Side-chain edits in a minibinder against a NUDIX hydrolase

This site on a NUDIX hydrolase mixes charged side chains, mostly basic, with aromatic rings and exposed backbone. A binder has to cover the nonpolar surface while leaving the polar groups with either partners or access to water.

Target sequence: MGAPYQGTDVRVKRGGGRDNRSMAGGVRIRVAVCLTRDGRMLLVQHEKTGRRYWLLPGGGLERGETIASCAAREVEEETGYRVKPGRLVLVCEAIEPAGRHILNLVYEGRITAGSLAVGVDDSALRDAAWHERGAIAALTMYPPVARELLECWDEGFAGPVREVGNVWR

Starting 79-residue minibinder: SNEENKILLELVLEDTETFMRIMGWYDEKEKERIEELRNMVKTDEDLDIVGEKMEEYGDDPEITSLQLFETIYDLIKNR

Co-folded model of the target and the binder:
Amino acid sequence: MGAPYQGTDVRVKRGGGRDNRSMAGGVRIRVAVCLTRDGRMLLVQHEKTGRRYWLLPGGGLERGETIASCAAREVEEETGYRVKPGRLVLVCEAIEPAGRHILNLVYEGRITAGSLAVGVDDSALRDAAWHERGAIAALTMYPPVARELLECWDEGFAGPVREVGNVWR
Amino acid sequence: SNEENKILLELVLEDTETFMRIMGWYDEKEKERIEELRNMVKTDEDLDIVGEKMEEYGDDPEITSLQLFETIYDLIKNR
Repeated sequence: MGAPYQGTDVRVKRGGGRDNRSMAGGVRIRVAVCLTRDGRMLLVQHEKTGRRYWLLPGGGLERGETIASCAAREVEEETGYRVKPGRLVLVCEAIEPAGRHILNLVYEGRITAGSLAVGVDDSALRDAAWHERGAIAALTMYPPVARELLECWDEGFAGPVREVGNVWR
Repeated sequence: SNEENKILLELVLEDTETFMRIMGWYDEKEKERIEELRNMVKTDEDLDIVGEKMEEYGDDPEITSLQLFETIYDLIKNR
């Protein structure tokens, strides 16, 4: 059947219009997955406003969705791989005074099926590629936690959850 | 209200600068563009655009602060 709907709600106008334009919106959760193979990590590249940056594959947790379901949906959409998340390895927040309050949950995971294919339904997505560990520090990545992520990877993702805190400083 | 939207505008501008600094993209050109938007927002109608885009995009984890800025900038500049 057709693809599931996006994580944002359908038409959301309720009642007599929107009088509160403060940062009263809820906390959003982004699920991301570290996928490693042969000394490489899988990253996706987004382009927004003419600028490119790399990030872990993943996306916004939808209402009614489990973390595993979110990871599977978003990673397959972006990369063609079916995945299973394992351990939570890193948490950070992006708390923007003007708008978004994002809780980022980063899991290590494994590929269970599929082959690399850059998704076509995401207008921001430009690339998905395996990066050598030594190359990652030079990439422009968001959220800006590459150092902490590489430390987690050096620990085999077996250390305590890395709590980075708010990256919006 | 328009007073709330004035506050939101300043927060959007601050967020845009912060995001660009985090990403390593902040330079004199971007500083000038932030000031340009601040100076272009003159009317209550301009402020309504700010408020409406904040509500539309404010909690979407896939929309960056820079995208929000660029959207508002383009709407105000082309009005």

All structures and effects on binding described here are computed, not measured, and reflect how a structure prediction model judges the interface. Each mutant is compared with the parent, the best design up to that point.

(1) W25E is expected to be a weaker binder. In the parent, this loop tryptophan lies against target R51, Y53 and T140. The glutamate only grazes target R169, and the binder adopts a different pose, suggesting that the broad indole ring helps to seat it.

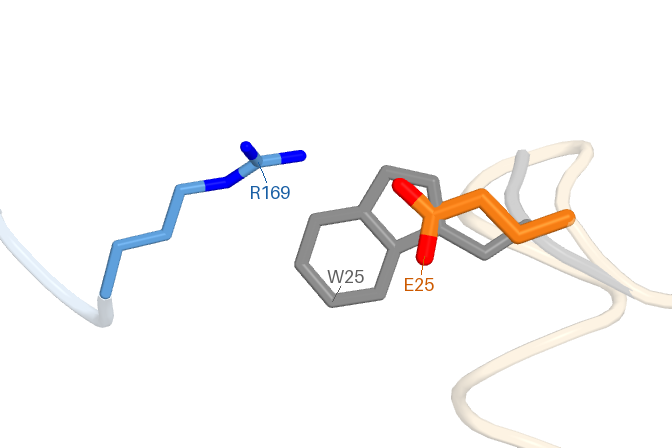
W25E near target R169, with the old binder laid onto the new pose, the old side chain gray, the new one orange and the target blue. Here and below, any dashes link polar atoms that lie close in one sampled model; a bond that most other predictions lack is treated as absent in the text.

(2) D15Y is computed to be unfavorable. The aspartate in helix 1 contacts target A98 and W168 and hydrogen-bonds to the A98 backbone, although it sits near the like charge of target E96. With tyrosine, the binder cannot be placed reliably, perhaps because the ring is too bulky here.

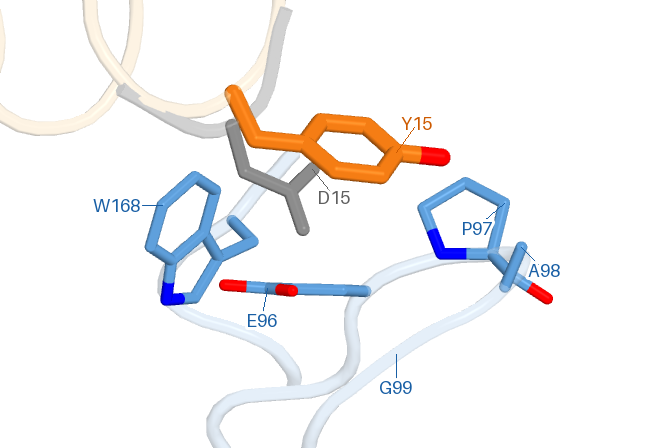
D15Y with target E96, P97, A98 and W168.

(3) For E4Y, the predicted effect is strongly negative. E4, in helix 1, has no consistent contact with the target, yet the mutant lacks a well-defined binding mode. The contacts do not explain this result.

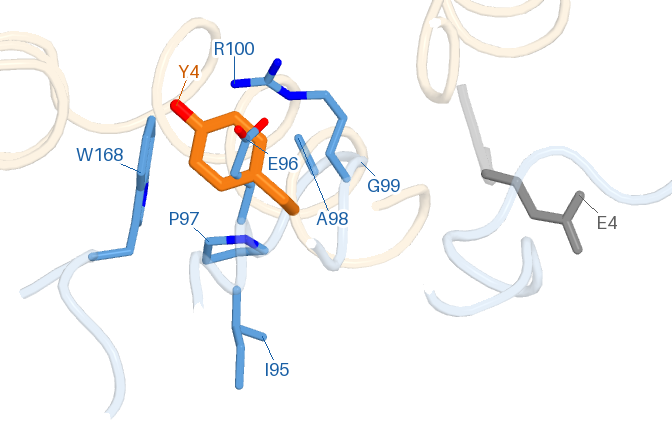
E4Y laid onto the parent's pose, with target residues I95 to R100 and W168.

(4) D15S is expected to be a stronger binder and becomes the parent. Serine keeps the hydrogen bond to the target A98 backbone, rests against target P97 and removes the negative charge beside target E96. As the pose shifts, binder E14 also meets P97, while binder I22 leaves target Y142. Since tyrosine removes the charge too, the benefit probably requires a side chain that is small as well as neutral.

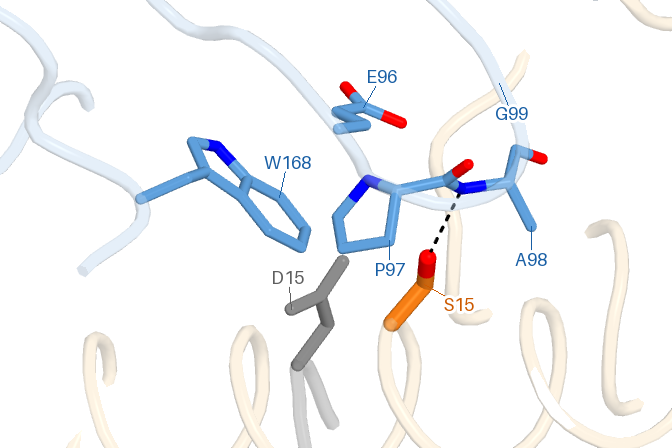
D15S with target E96, P97, A98 and W168.

(5) W25E, now on the D15S parent, has a negative predicted effect. Contact with target R51 and Y53 gives way to a salt bridge with R51. Among other rearrangements, binder E62 pairs with target R30, and binder L66 moves from target T49 to R51. The new ion pairs apparently do not make up for the lost aromatic packing.

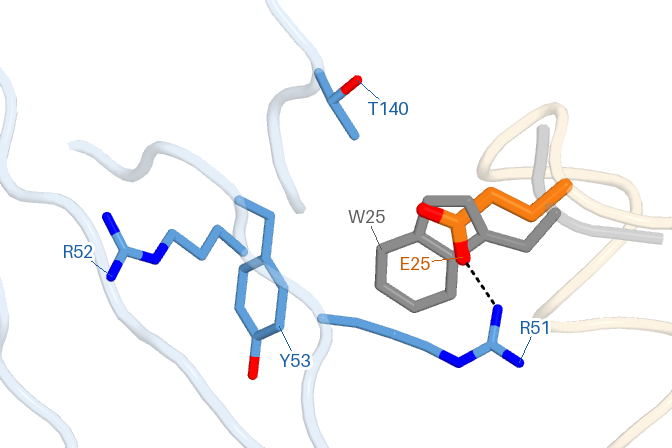
W25E with target R51, R52, Y53 and T140.

(6) L66R is computed to be highly unfavorable. The leucine in helix 4 leans on target T49, whereas the arginine mutant has no dependable placement. A positive charge may be poorly tolerated so close to target K48 and R51.

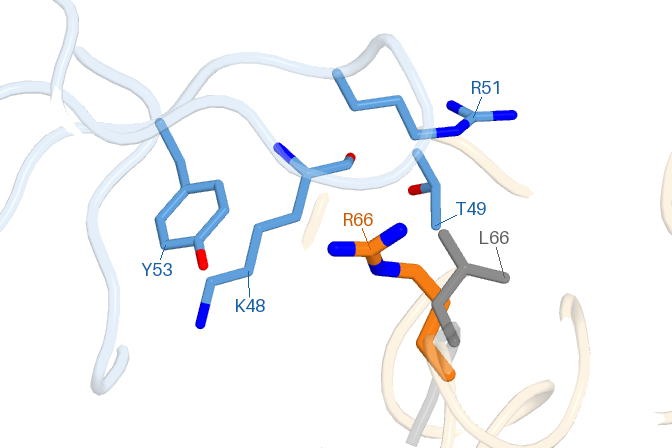
L66R laid onto the parent's pose, with target K48, T49, R51 and Y53.

(7) E62Q is computed to be about neutral and is not kept. Although the pose shifts, this loop residue retains its backbone hydrogen bond to target K48. A main-chain interaction plausibly depends little on whether the side chain ends in an acid or an amide.

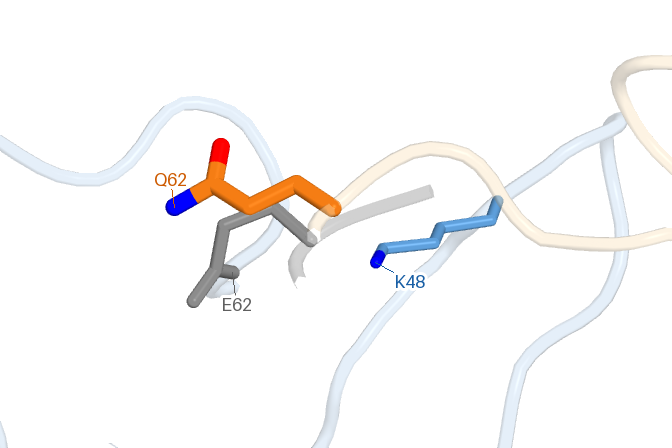
E62Q with target K48.

(8) For G58L, the predicted effect is positive, and the edit joins D15S in the parent. The glycine in helix 3 only skims target A24, G99 and R100. Leucine settles against G99, and its backbone hydrogen-bonds to target R28. In the shifted pose, binder Y57 gains a hydrogen bond to target E96 and lies against target A98 and R100. Binder L11 and D59 lose contact with target A98 and G25, respectively, and binder P61 loses its backbone hydrogen bond to R100. The gain may therefore come from both the added nonpolar surface and the recruitment of Y57.

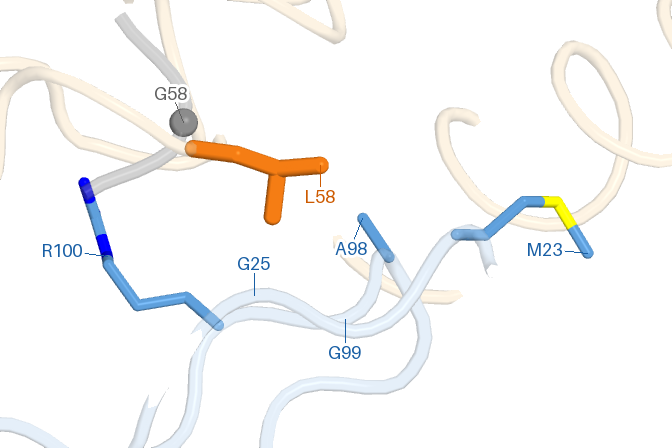
G58L with target M23, G25, A98, G99 and R100.

(9) Q67L is expected to be a much weaker binder. The glutamine in helix 4 lies along target K48 and T49, and with leucine the pose becomes uncertain. These polar neighbors may suit an amide better than a branched hydrocarbon.

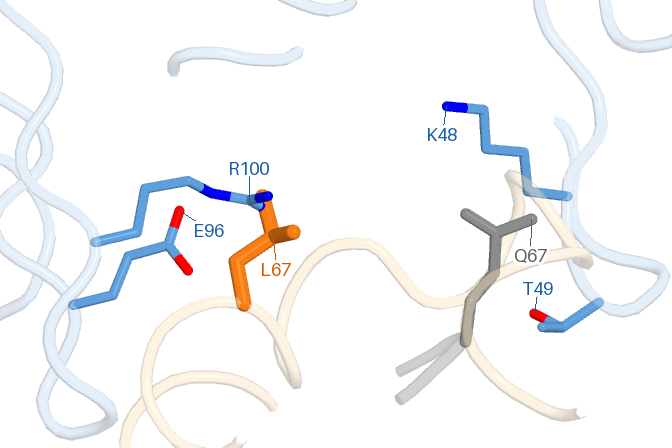
Q67L laid onto the parent's pose, with target K48, T49, E96 and R100.

(10) Q67R leaves predicted binding essentially unchanged, and the parent stands. Arginine gives up the glutamine's contact with target K48 and merely brushes target T49. Taken with Q67L, this suggests that polarity matters more here than close packing.

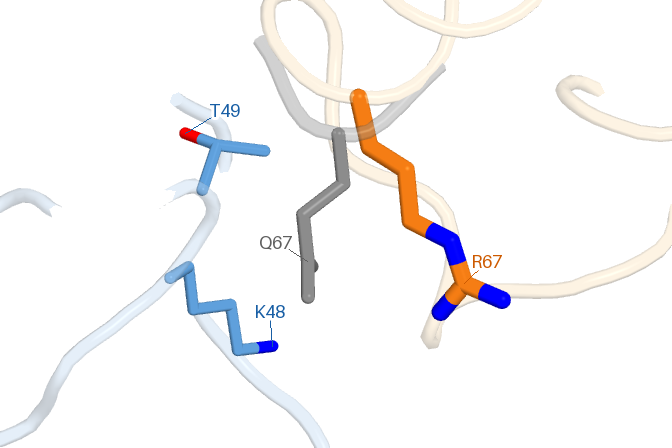
Q67R with target K48 and T49.

(11) The predicted effect of P61D is negligible, so proline stays. Both residues sit against target R28 from a binder loop, and aspartate adds a salt bridge to it. The cost of desolvating the charges, or of losing proline's rigidity, may cancel that gain.

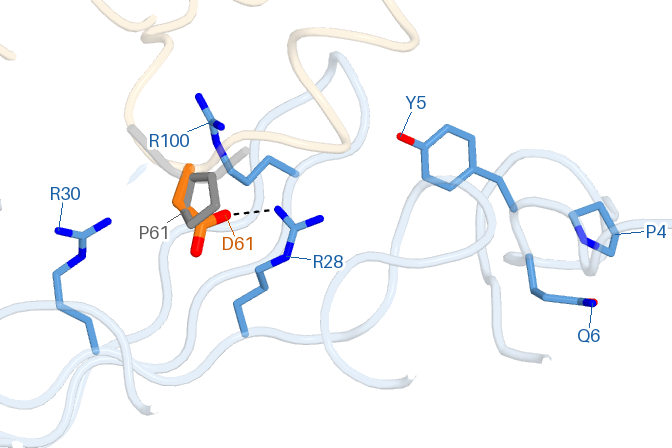
P61D with target R28, R30 and R100.

(12) T64I is computed to be strongly unfavorable. The loop threonine touches target K48, while the isoleucine mutant cannot be positioned with confidence. Both side chains are β-branched, which points to the lost hydroxyl or the extra bulk as a likely cause.

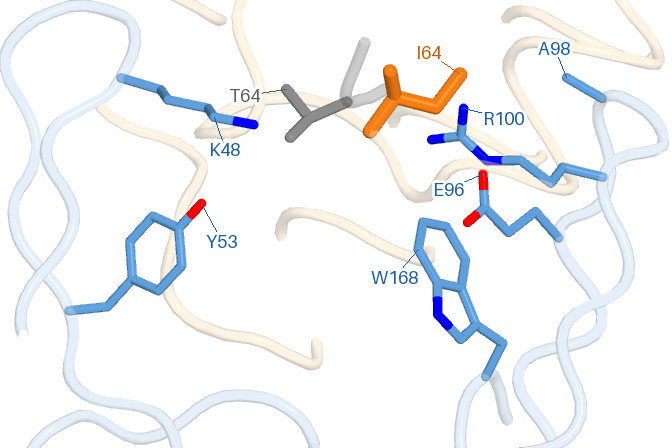
T64I laid onto the parent's pose, with target K48, Y53, E96 and W168.

(13) E30V is expected to be a weaker binder. The glutamate in helix 2 forms a salt bridge with target R51, which valine scarcely reaches. Binder S65 also loses its hydrogen bond to target E96. Both polar losses may contribute.

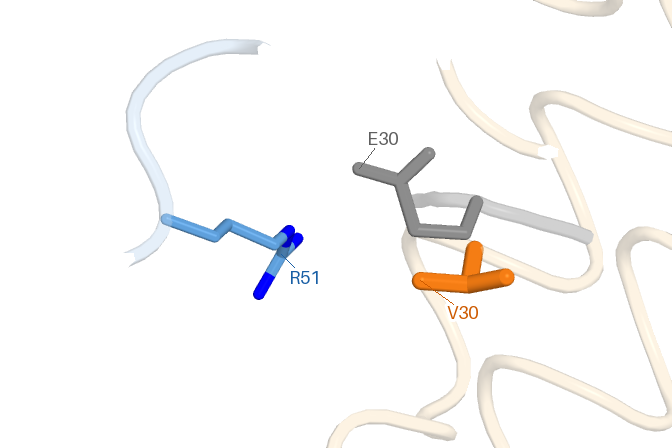
E30V with target R51.

(14) E30R has a large negative predicted effect. The edit removes the acidic partner of target R51, and no reliable pose emerges. Repulsion between the two arginines would explain why reversing the charge costs more than removing it.

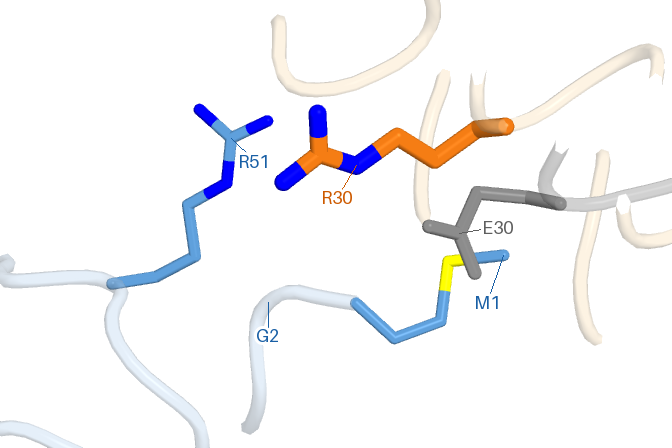
E30R with target M1, G2 and R51.

(15) W25Q is computed to be very unfavorable. The tryptophan covers target R51, Y53 and T140, whereas glutamine leaves the binder's placement unresolved. As with glutamate, a smaller polar side chain seems unable to stand in for the ring.

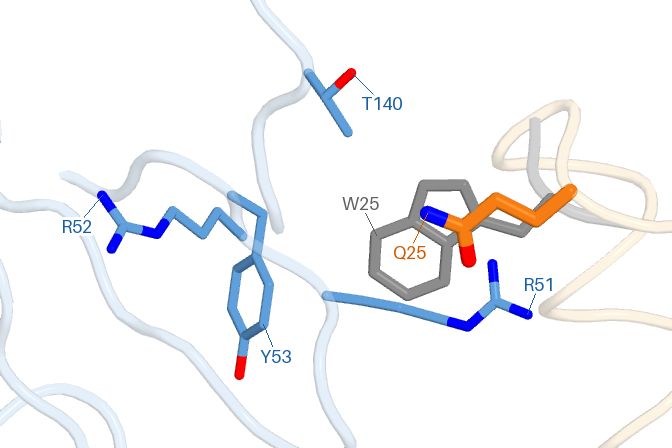
W25Q laid onto the parent's pose, with target R51, R52, Y53 and T140.

The best design in the series is D15S/G58L. Its interface is modelled with confidence, and it is expected to be a much stronger binder than the starting design.

Final sequence: SNEENKILLELVLESTETFMRIMGWYDEKEKERIEELRNMVKTDEDLDIVGEKMEEYLDDPEITSLQLFETIYDLIKNR

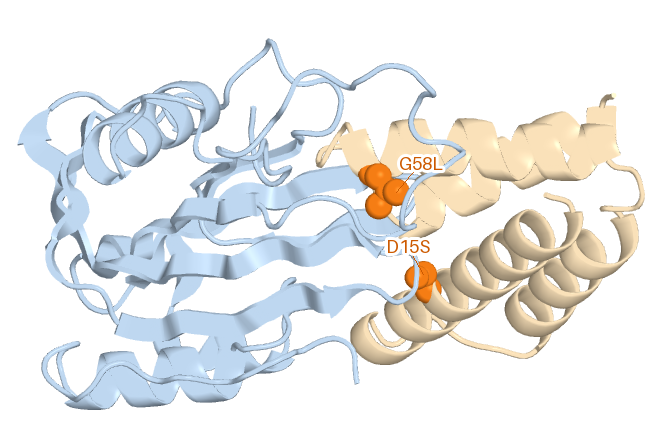
The final complex, with the target pale blue, the binder pale orange and the D15S/G58L side chains as orange spheres.

The predictions favor a binder that fits closely around target residues E96 to R100. This calls for a small, neutral hydrogen-bonding residue at binder position 15 and leucine rather than glycine at 58. Alongside them, binder Y57 and S65 hydrogen-bond to target E96, and the backbone of binder loop 60–63 engages target K48 and R100. Binder T18, F19, I22 and M23 cover the target patch formed by Y53, Y142, P144 and W168, although no mutant tests them.

Around target R51, the predictions favor a large aromatic residue at binder position 25 and an acid at 30. Beside target K48 and T49, they favor threonine at binder position 64, leucine at 66 and a long polar side chain at 67, while 61 and 62 tolerate the edits tried. The binder changes to avoid are tyrosine at 4, bulk or negative charge at 15, smaller polar residues at 25, loss of the acid at 30, arginine at 30 or 66, and branched hydrocarbons at 64 or 67.